The starting design was a 65-residue minibinder modelled against a papain-type C1A peptidase domain from the flowering-plant group Pentapetalae. Papain-type enzymes are proteases that cut other proteins using a catalytic cysteine. Every complex described here was computed, not measured, and each substitution was judged by how favorable its predicted interface looked.

Target sequence: MKSSRPLVMDTRSPPTQGYPTQHHLGSCWAFSTIAATEGITQLTTGKLISLSEQELVDCDRSGQDAGCEGGYMEGGFAFIVQNKGIATETIYPYSATDGTCNTKKEASHAAKIGGYENVPANSESALLKAVANQPISVSIDAGGASFQFYSSGIFTGDCGTDLDHGVTAVGYGTTADGTKYWLVKNSWGTSWGEEGYIRMQRDIAAKEGLCGIAMDSSYPTA

Starting design: MYFPPNFIAESVARQQAQDNPDGLKKLLIAIKKDDPNAFDDSVKEYLQKFVEEGLLTEEDVKEIL

Modelled complex:
């Protein structure tokens, strides 16, 4: 399974700048991994613990995970399993850069997971069942201008299915006029979209879902 | 398994309330404007827990609900 490409970034900058690429690459895969891990930790322990994206960036170097140059949420989950946990945001704070793994902080295991699983691909109905239980890491095509300049409302496109960004599906609903949507947490800061979130049309005709949201989804298990 | 018609994960709302309570309020108000059924009993329950914990005020919840 593929989750996201190296272009996945958490810049916290608005995507409205006309610059060439920013000098620091994002770590959206780490933010999605952590959001899903925080979700299952709250569900199983009753405690919401803010967990460290920076530990993933610095310390998860196995496979295709390359810190601010990109990674996969499944790789992040596998790291947390192998490491027997992950530190708090407070102990191992986010620096938005590639750092050297701090093995003393890495040993501070504030939360752990038992494994991870994939949602059956290309089924928004399977994704709905999964999201109803916990936050789900999803991959999307975020490379188009329509997505990058989203500001509010229900996003209906246009976008392709060239998955390049990891985000987290955290809810769903239906507007009064009948438009179904996913509530998705992005990692581009609170000034993007609706306080850092996007509502994406749900149950479209294409089995891949809007922007490919149903193509490559995963979640941690307790 | 029962699948409610609307769902918003408590863990995400709690983290938002801890980090940016005004942002959570704005987000939920925007959702309610378009989706008046978004806030079932489970959402109301955890918003009240957030008030008890001091993450939101009763006025914040009144503006949301």
């Amino acid at each position: 399974m593929k989750s996201s490409r190296p272009l996945v970034m958490d810049t916290r900058s608005p995507p409205t700048q006309g610059y060439p690429t920013q000098h620091h690459l994002g770590s959206c895969w780490a933010f999605s991994t952590i959001a899903a891990t925080e979700g299952i930790t709250q569900l199983t322990t009753g405690k919401l613990i803010s967990l460290s994206e920076q530990e993933l960036v610095d310390c998860d170097r196995s496979g295709q995970d390359a810190g601010c140059e990109g990674g996969y949420m499944e790789g992040g989950f596998a790291f947390i399993v192998q490491n027997k946990g992950i530190a708090t945001e407070t102990i191992y704070p986010y620096s938005a850069t590639d750092g050297t793994c701090n093995t003393k902080k890495e040993a501070s295991h504030a939360a752990k997971i038992g494994g991870y699983e994939n949602v059956p691909a290309n089924s928004e109905s399977a994704l709905l069942k999964a999201v109803a239980n916990q936050p789900i890491s999803v991959s999307i095509d975020a490379g188009g201008a329509s997505f990058q300049f989203y500001s509010s409302g229900i996003f209906t496109g246009d976008c392709g299915t060239d998955l390049d960004h990891g985000v987290t599906a955290v809810g769903y609903g239906t507007t009064a006029d009948g438009t179904k949507y996913w509530l998705v947490k992005n990692s581009w800061g609170t000034s993007w979209g609706e306080e850092g979130y996007i509502r994406m049309q749900r149950d479209i005709a294409a089995k891949e879902g809007l922007c490919g949201i149903a193509m490559d989804s995963s979640y941690p298990t307790a | 398994m029962y699948f409610p018609p609307n769902f918003i994960a408590e863990s995400v709302a709690r983290q938002q309330a801890q980090d940016n309570p005004d942002g959570l309020k704005k987000l939920l108000i925007a959702i309610k404007k378009d989706d008046p059924n978004a806030f079932d009993d489970s959402v109301k329950e955890y918003l009240q827990k957030f008030v008890e914990e001091g993450l939101l005020t009763e006025e914040d919840v009144k503006e949301i609900l």

In the predicted complex, the binder lay across the target with an N-terminal loop, its first two helices and the loop after the second helix. In the N-terminal loop, Phe3 and Phe7 sat against target Ala132, and the backbones of Phe7 and Ala9 hydrogen-bonded with those of target Tyr172 and Val170. Helix 1 placed Val12 against target Val170 and Tyr197, and Gln15 and Gln16 near target Glu38 and Tyr197. Helix 2 brought Leu27 to target Glu194, Glu195 and Tyr197, and Ile31 to target Leu183 and Arg199. At its end, Asp34 formed a salt bridge with target Arg199, and the side chain of neighboring Asp35 hydrogen-bonded to target Tyr181 and the backbone of target Thr174.

The first candidate carried asparagine in place of Asp34, at the end of helix 2, and predicted affinity decreased sharply. Asp34 had paired its charge with target Arg199, touched target Thr175 and shared a backbone hydrogen bond with target Ala176. With asparagine, the model no longer settled on a reliable placement. Asparagine is similar in size but uncharged, so the lost salt bridge is the likely reason. The starting design remained the current lead.

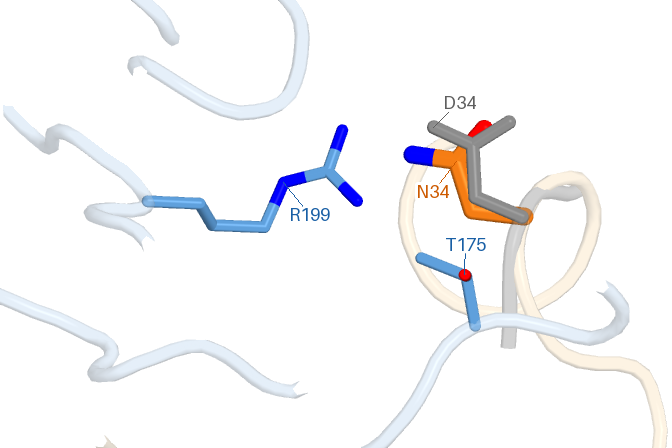
Asparagine in place of Asp34, laid onto the starting design's pose, with the old side chain in gray, the new one in orange and target Thr175 and Arg199 in blue. Each close-up shows one of several predicted models, with close polar atoms joined by dashes; the text counts only contacts that most of the models share.

The next candidate had isoleucine in place of Phe7, in the N-terminal loop, and computed binding was essentially unchanged. Phe7 had rested on target Val131, Ala132 and Tyr172. Isoleucine gave up Val131 but kept the other two, along with the backbone hydrogen bond to Tyr172. A smaller greasy side chain apparently serves about as well here. The lead did not change.

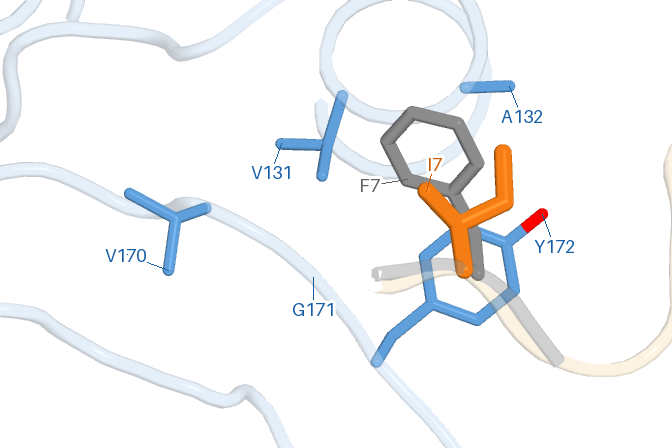
Isoleucine in place of Phe7, near target Val131, Ala132 and Tyr172.

Aspartate in place of Ile31, in the middle of the helix 2 contact surface, had a strongly negative predicted effect. Ile31 had packed against target Leu183 and the side chain of target Arg199. The aspartate version gave no dependable pose, so its own contacts cannot be described. A charged group is probably a poor neighbor for Leu183, and the nearby arginine did not rescue it. The starting design was kept.

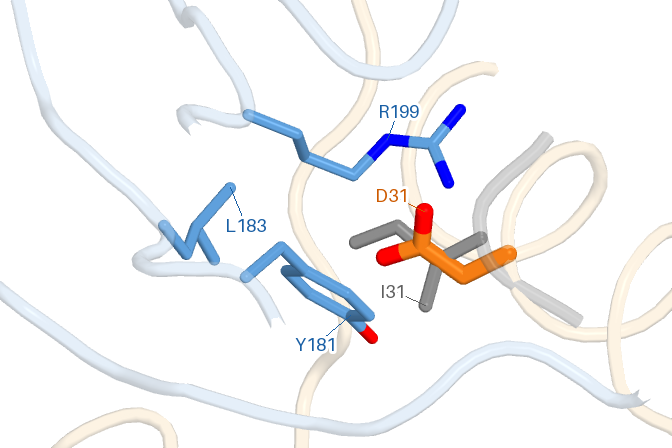
Aspartate in place of Ile31, laid onto the starting design's pose, beside target Tyr181, Leu183 and Arg199.

With isoleucine in place of Val12, on helix 1, the candidate underperformed the lead in silico. Valine had packed on target Val170 and Tyr197, and isoleucine touched the same two residues. The contacts therefore do not explain the drop; the extra carbon may simply fit less comfortably. The starting design still led.

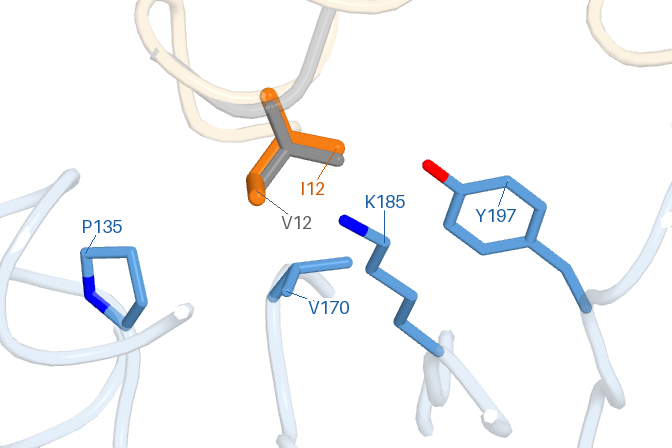
Isoleucine in place of Val12, near target Val170 and Tyr197.

Leucine in place of Ala9, in the loop just before helix 1, made the modelled interface deteriorate badly. Alanine had sat against target Pro135 while its backbone hydrogen-bonded with that of target Val170. Leucine kept both and added contacts with target Gln134 and Val170; elsewhere, binder Asp35 gained target Thr175 and binder Phe7 lost target Val131. More contact did not mean better predicted binding, perhaps because the larger side chain crowds a close approach. The lead stood.

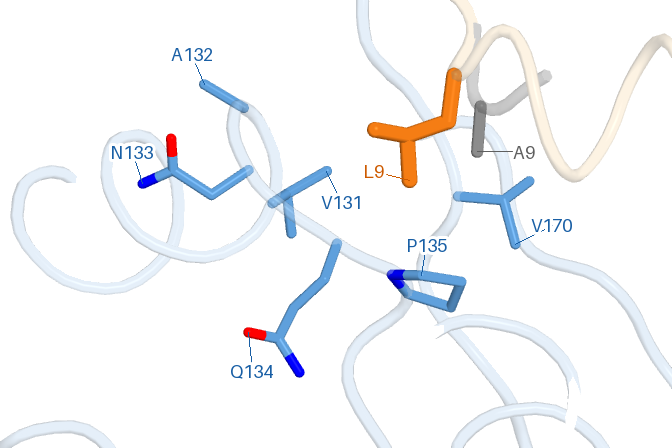
Leucine in place of Ala9, near target Gln134, Pro135 and Val170.

Leucine in place of Gln16, on helix 1, lowered predicted affinity. The glutamine had hydrogen-bonded to target Tyr197, whereas leucine could only pack against it. Losing that polar contact is a reasonable explanation, since leucine's side chain cannot form a hydrogen bond. The starting design was retained.

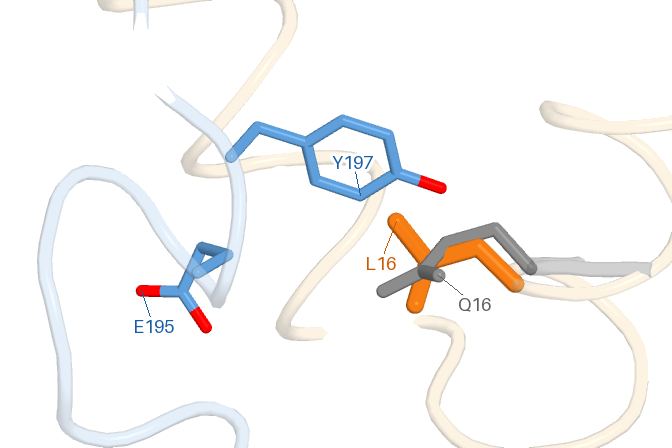
Leucine in place of Gln16, near target Glu195 and Tyr197.

Glycine in place of Ile31 was the next substitution on helix 2, and computed binding went down steeply. It removed the side chain that had covered target Leu183 and Arg199, and the prediction again failed to place the binder with any certainty. The loss of greasy bulk is the simplest reading, although glycine can also loosen a helix. The lead was unchanged.

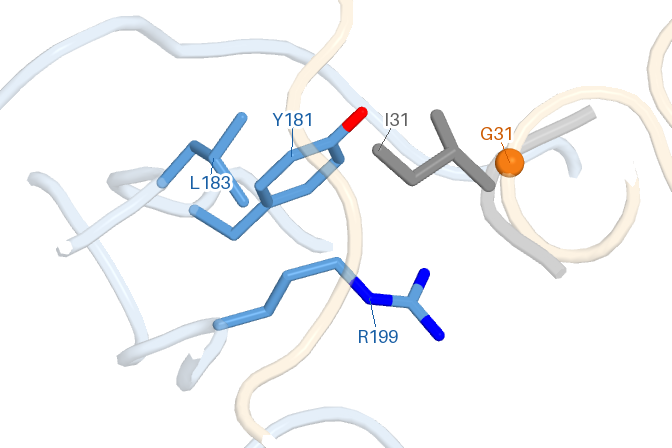
Glycine in place of Ile31, laid onto the starting design's pose, beside target Leu183 and Arg199.

Leucine in place of Ile31 also underperformed in silico by a wide margin. This time there was a pose to examine: leucine still packed on target Leu183 and Arg199 and even reached target Tyr181, while neighboring Asp34 lost its contact with target Thr175. Leucine has the same number of atoms as isoleucine but branches differently, so side-chain shape seems to matter here as well as greasiness. The starting design was still the one to beat.

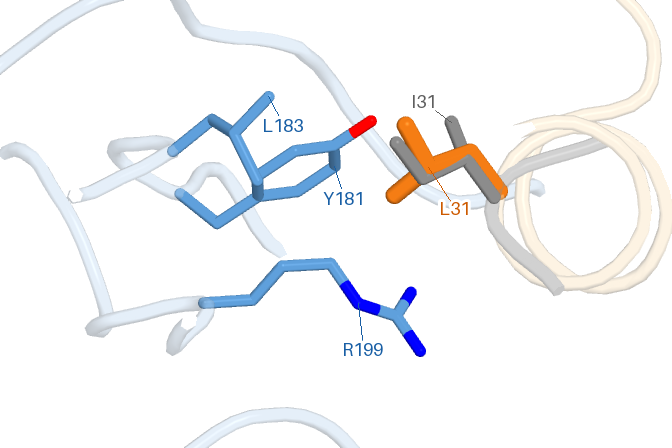
Leucine in place of Ile31, near target Tyr181, Leu183 and Arg199.

The following candidate had lysine in place of Gln15, on helix 1, and it outperformed the lead in silico. Glutamine had hydrogen-bonded to target Glu38 and Lys185 and rested on target Leu48. Lysine gave up Lys185 but formed a salt bridge with Glu38, kept its contact with Leu48 and hydrogen-bonded to target Ser50. Its positive charge opposite a glutamate probably accounts for the gain. The design with Lys15 became the current lead.

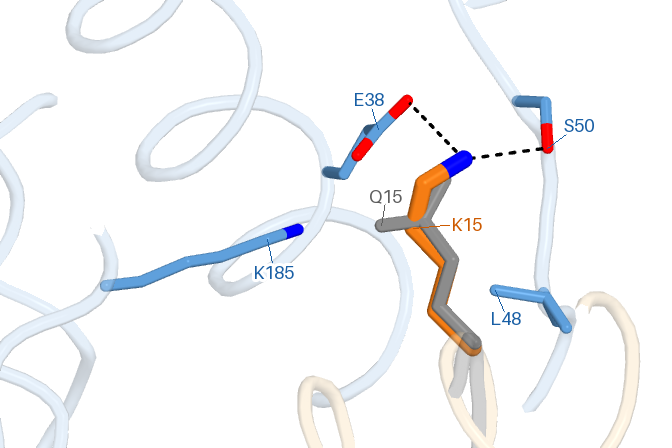
Lysine in place of Gln15, near target Glu38, Leu48, Ser50 and Lys185.

Glutamine in place of Ile31, now tried alongside Lys15, had a strongly negative predicted effect. Isoleucine's packing on target Leu183 and Arg199 was replaced by no pose that could be trusted. Glutamine is long enough to fill space but polar, which suggests that length alone does not satisfy this greasy spot. The Lys15 design continued as the lead.

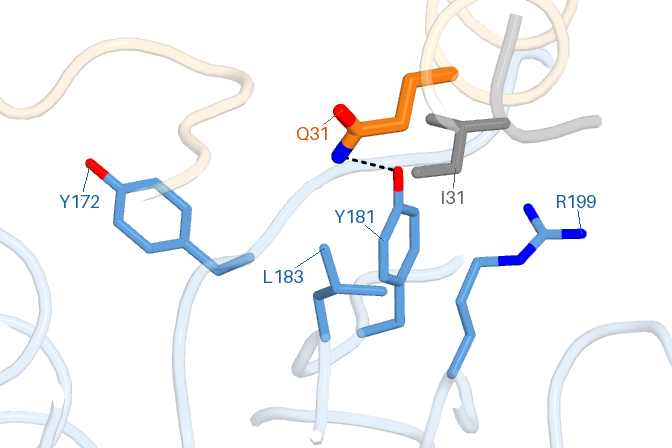
Glutamine in place of Ile31, near target Tyr181, Leu183 and Arg199.

Serine in place of Lys15 put a short polar side chain at the position just changed, and the modelled interface deteriorated. The salt bridge with target Glu38 and the hydrogen bond to target Ser50 both disappeared, leaving only faint contact with target Arg5 and Leu48. Serine is probably too short, and it has no charge to offer Glu38. Lys15 stayed in the lead.

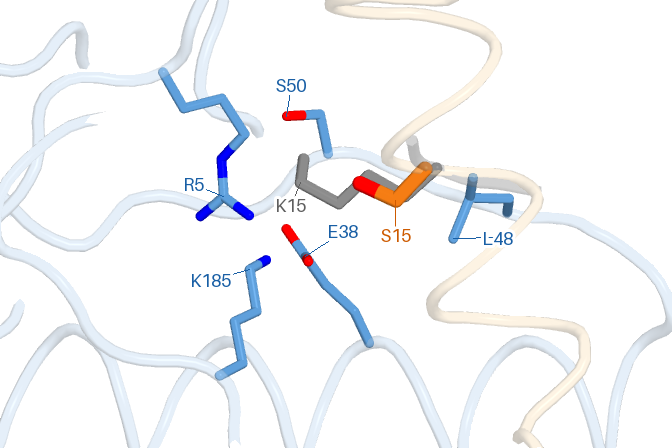
Serine in place of Lys15, near target Arg5, Glu38, Leu48 and Ser50.

Next came aspartate in place of Gln16, beside Lys15 on helix 1, and predicted affinity increased. Glutamine had hydrogen-bonded to target Tyr197; aspartate kept that bond and also packed against the tyrosine ring. The contacts differ only a little, so the reason is uncertain, but a charged carboxylate can form a strong hydrogen bond with a tyrosine hydroxyl. The current lead now carried both Lys15 and Asp16.

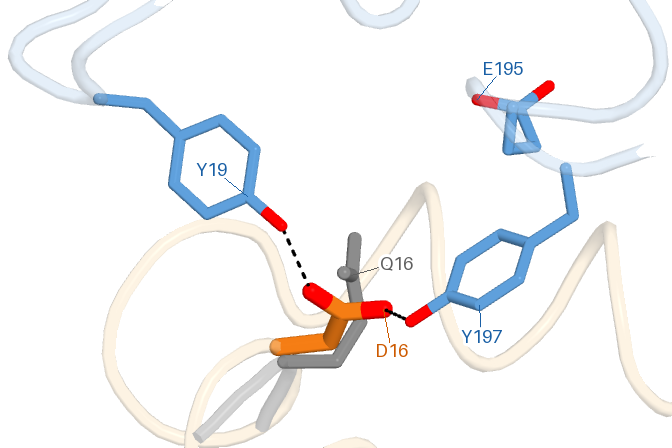
Aspartate in place of Gln16, near target Glu195 and Tyr197.

Lysine in place of Ala30, on helix 2, left computed binding about where it was. Alanine had made only slight contact with target Glu194 and Arg199. Lysine lay against Glu194, but neighboring Ile31 lost its packing on Arg199. The gain and the loss may have cancelled out. The lead with Lys15 and Asp16 was kept.

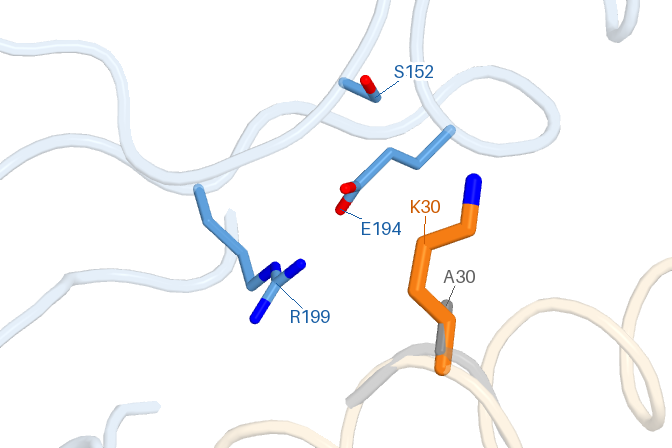
Lysine in place of Ala30, near target Glu194 and Arg199.

Phenylalanine in place of Asp16 gave a negative predicted effect. The hydrogen bond to target Tyr197 was lost, and the aromatic ring packed on Tyr197 and target Glu195 instead. As with leucine at this position, greasy contact did not appear to make up for the missing polar one. Asp16 remained in the lead.

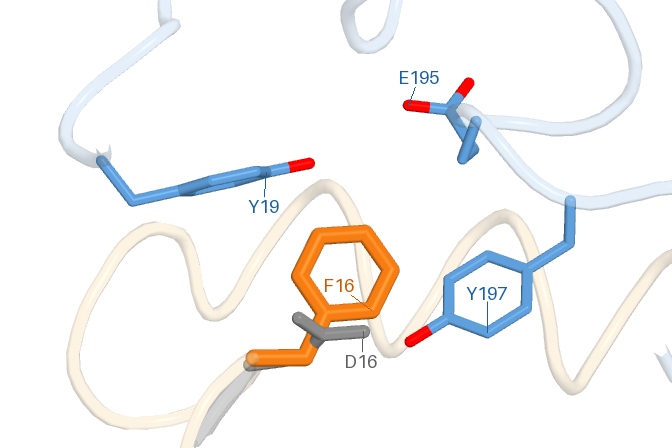
Phenylalanine in place of Asp16, near target Glu195 and Tyr197.

Glycine in place of Asn20, in the loop joining helices 1 and 2, cut predicted affinity heavily. Asn20 had only grazed target Thr190 and Glu195, and glycine held no steady contact. Farther away, Phe7 lost its backbone hydrogen bond with target Tyr172. Such slight direct contacts do not explain so large a drop; glycine's flexibility may have loosened the loop. The lead was not replaced.

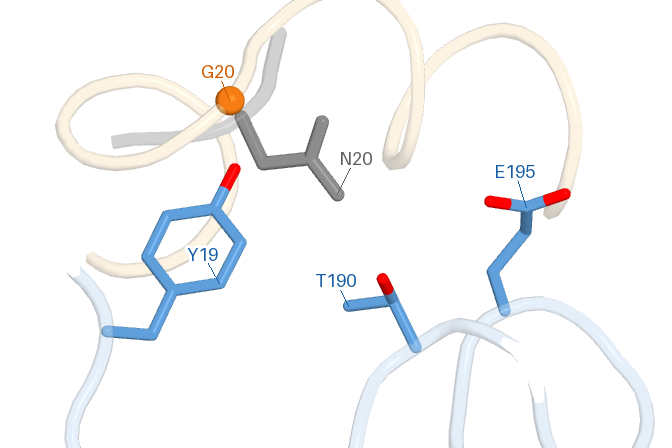
Glycine in place of Asn20, near target Thr190 and Glu195.

Tyrosine in place of Ala38, in the loop after helix 2, underperformed the lead in silico. Alanine had lightly touched target Tyr181. Tyrosine brushed target Tyr172, Tyr181 and Leu183 without settling firmly on any of them, so its added bulk seems to have bought little. The lead again held.

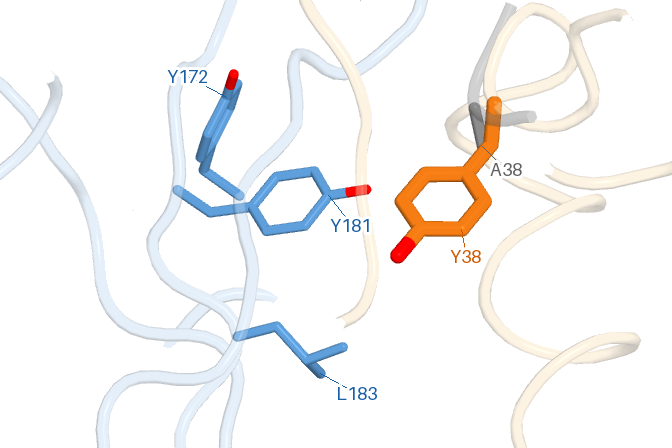
Tyrosine in place of Ala38, near target Tyr172, Tyr181 and Leu183.

The best design overall was therefore the starting sequence with Lys15 and Asp16, and its predicted improvement over the start was large. Its modelled interface was confident, keeping the Lys15 salt bridge with target Glu38, the Asp16 hydrogen bond to target Tyr197 and the Asp34 salt bridge with target Arg199.

Best design: MYFPPNFIAESVARKDAQDNPDGLKKLLIAIKKDDPNAFDDSVKEYLQKFVEEGLLTEEDVKEIL

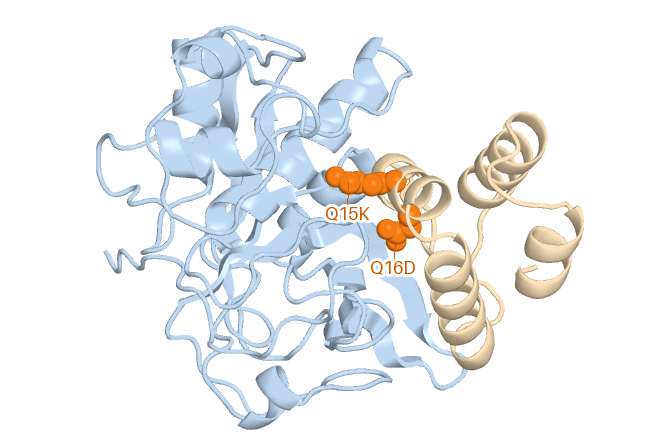
The whole complex of the best design, with the target in pale blue, the binder in pale orange and the side chains that differ from the start, at positions 15 and 16, as orange spheres.

For this target, the predictions favor a binder that matches charges at the edges of the interface and keeps a closely fitted greasy contact within it. Position 31 should stay isoleucine, against target Leu183 and Arg199: aspartate, glycine, glutamine and even leucine were all predicted to be much worse. Position 34 favors aspartate, whose charge meets Arg199. Position 15 favors lysine, long and positive, facing target Glu38. Position 16 favors a side chain that hydrogen-bonds to target Tyr197, with aspartate ahead of glutamine; leucine and phenylalanine each fell short of the lead they were tested against.

Small side chains are favored at positions 9 and 12, where alanine and valine were predicted to do better than larger greasy ones, and at position 38, where tyrosine did not help. Position 7 accepted isoleucine and position 30 accepted lysine, each without clear gain. Asn20 is best left alone, though the reason is unclear. Phe3, Leu27 and Asp35 also touch the target, but they were never varied, so their importance is inferred from contacts only. The main things to avoid are removing a matched charge, putting polar groups at position 31, and adding bulk simply to gain contacts.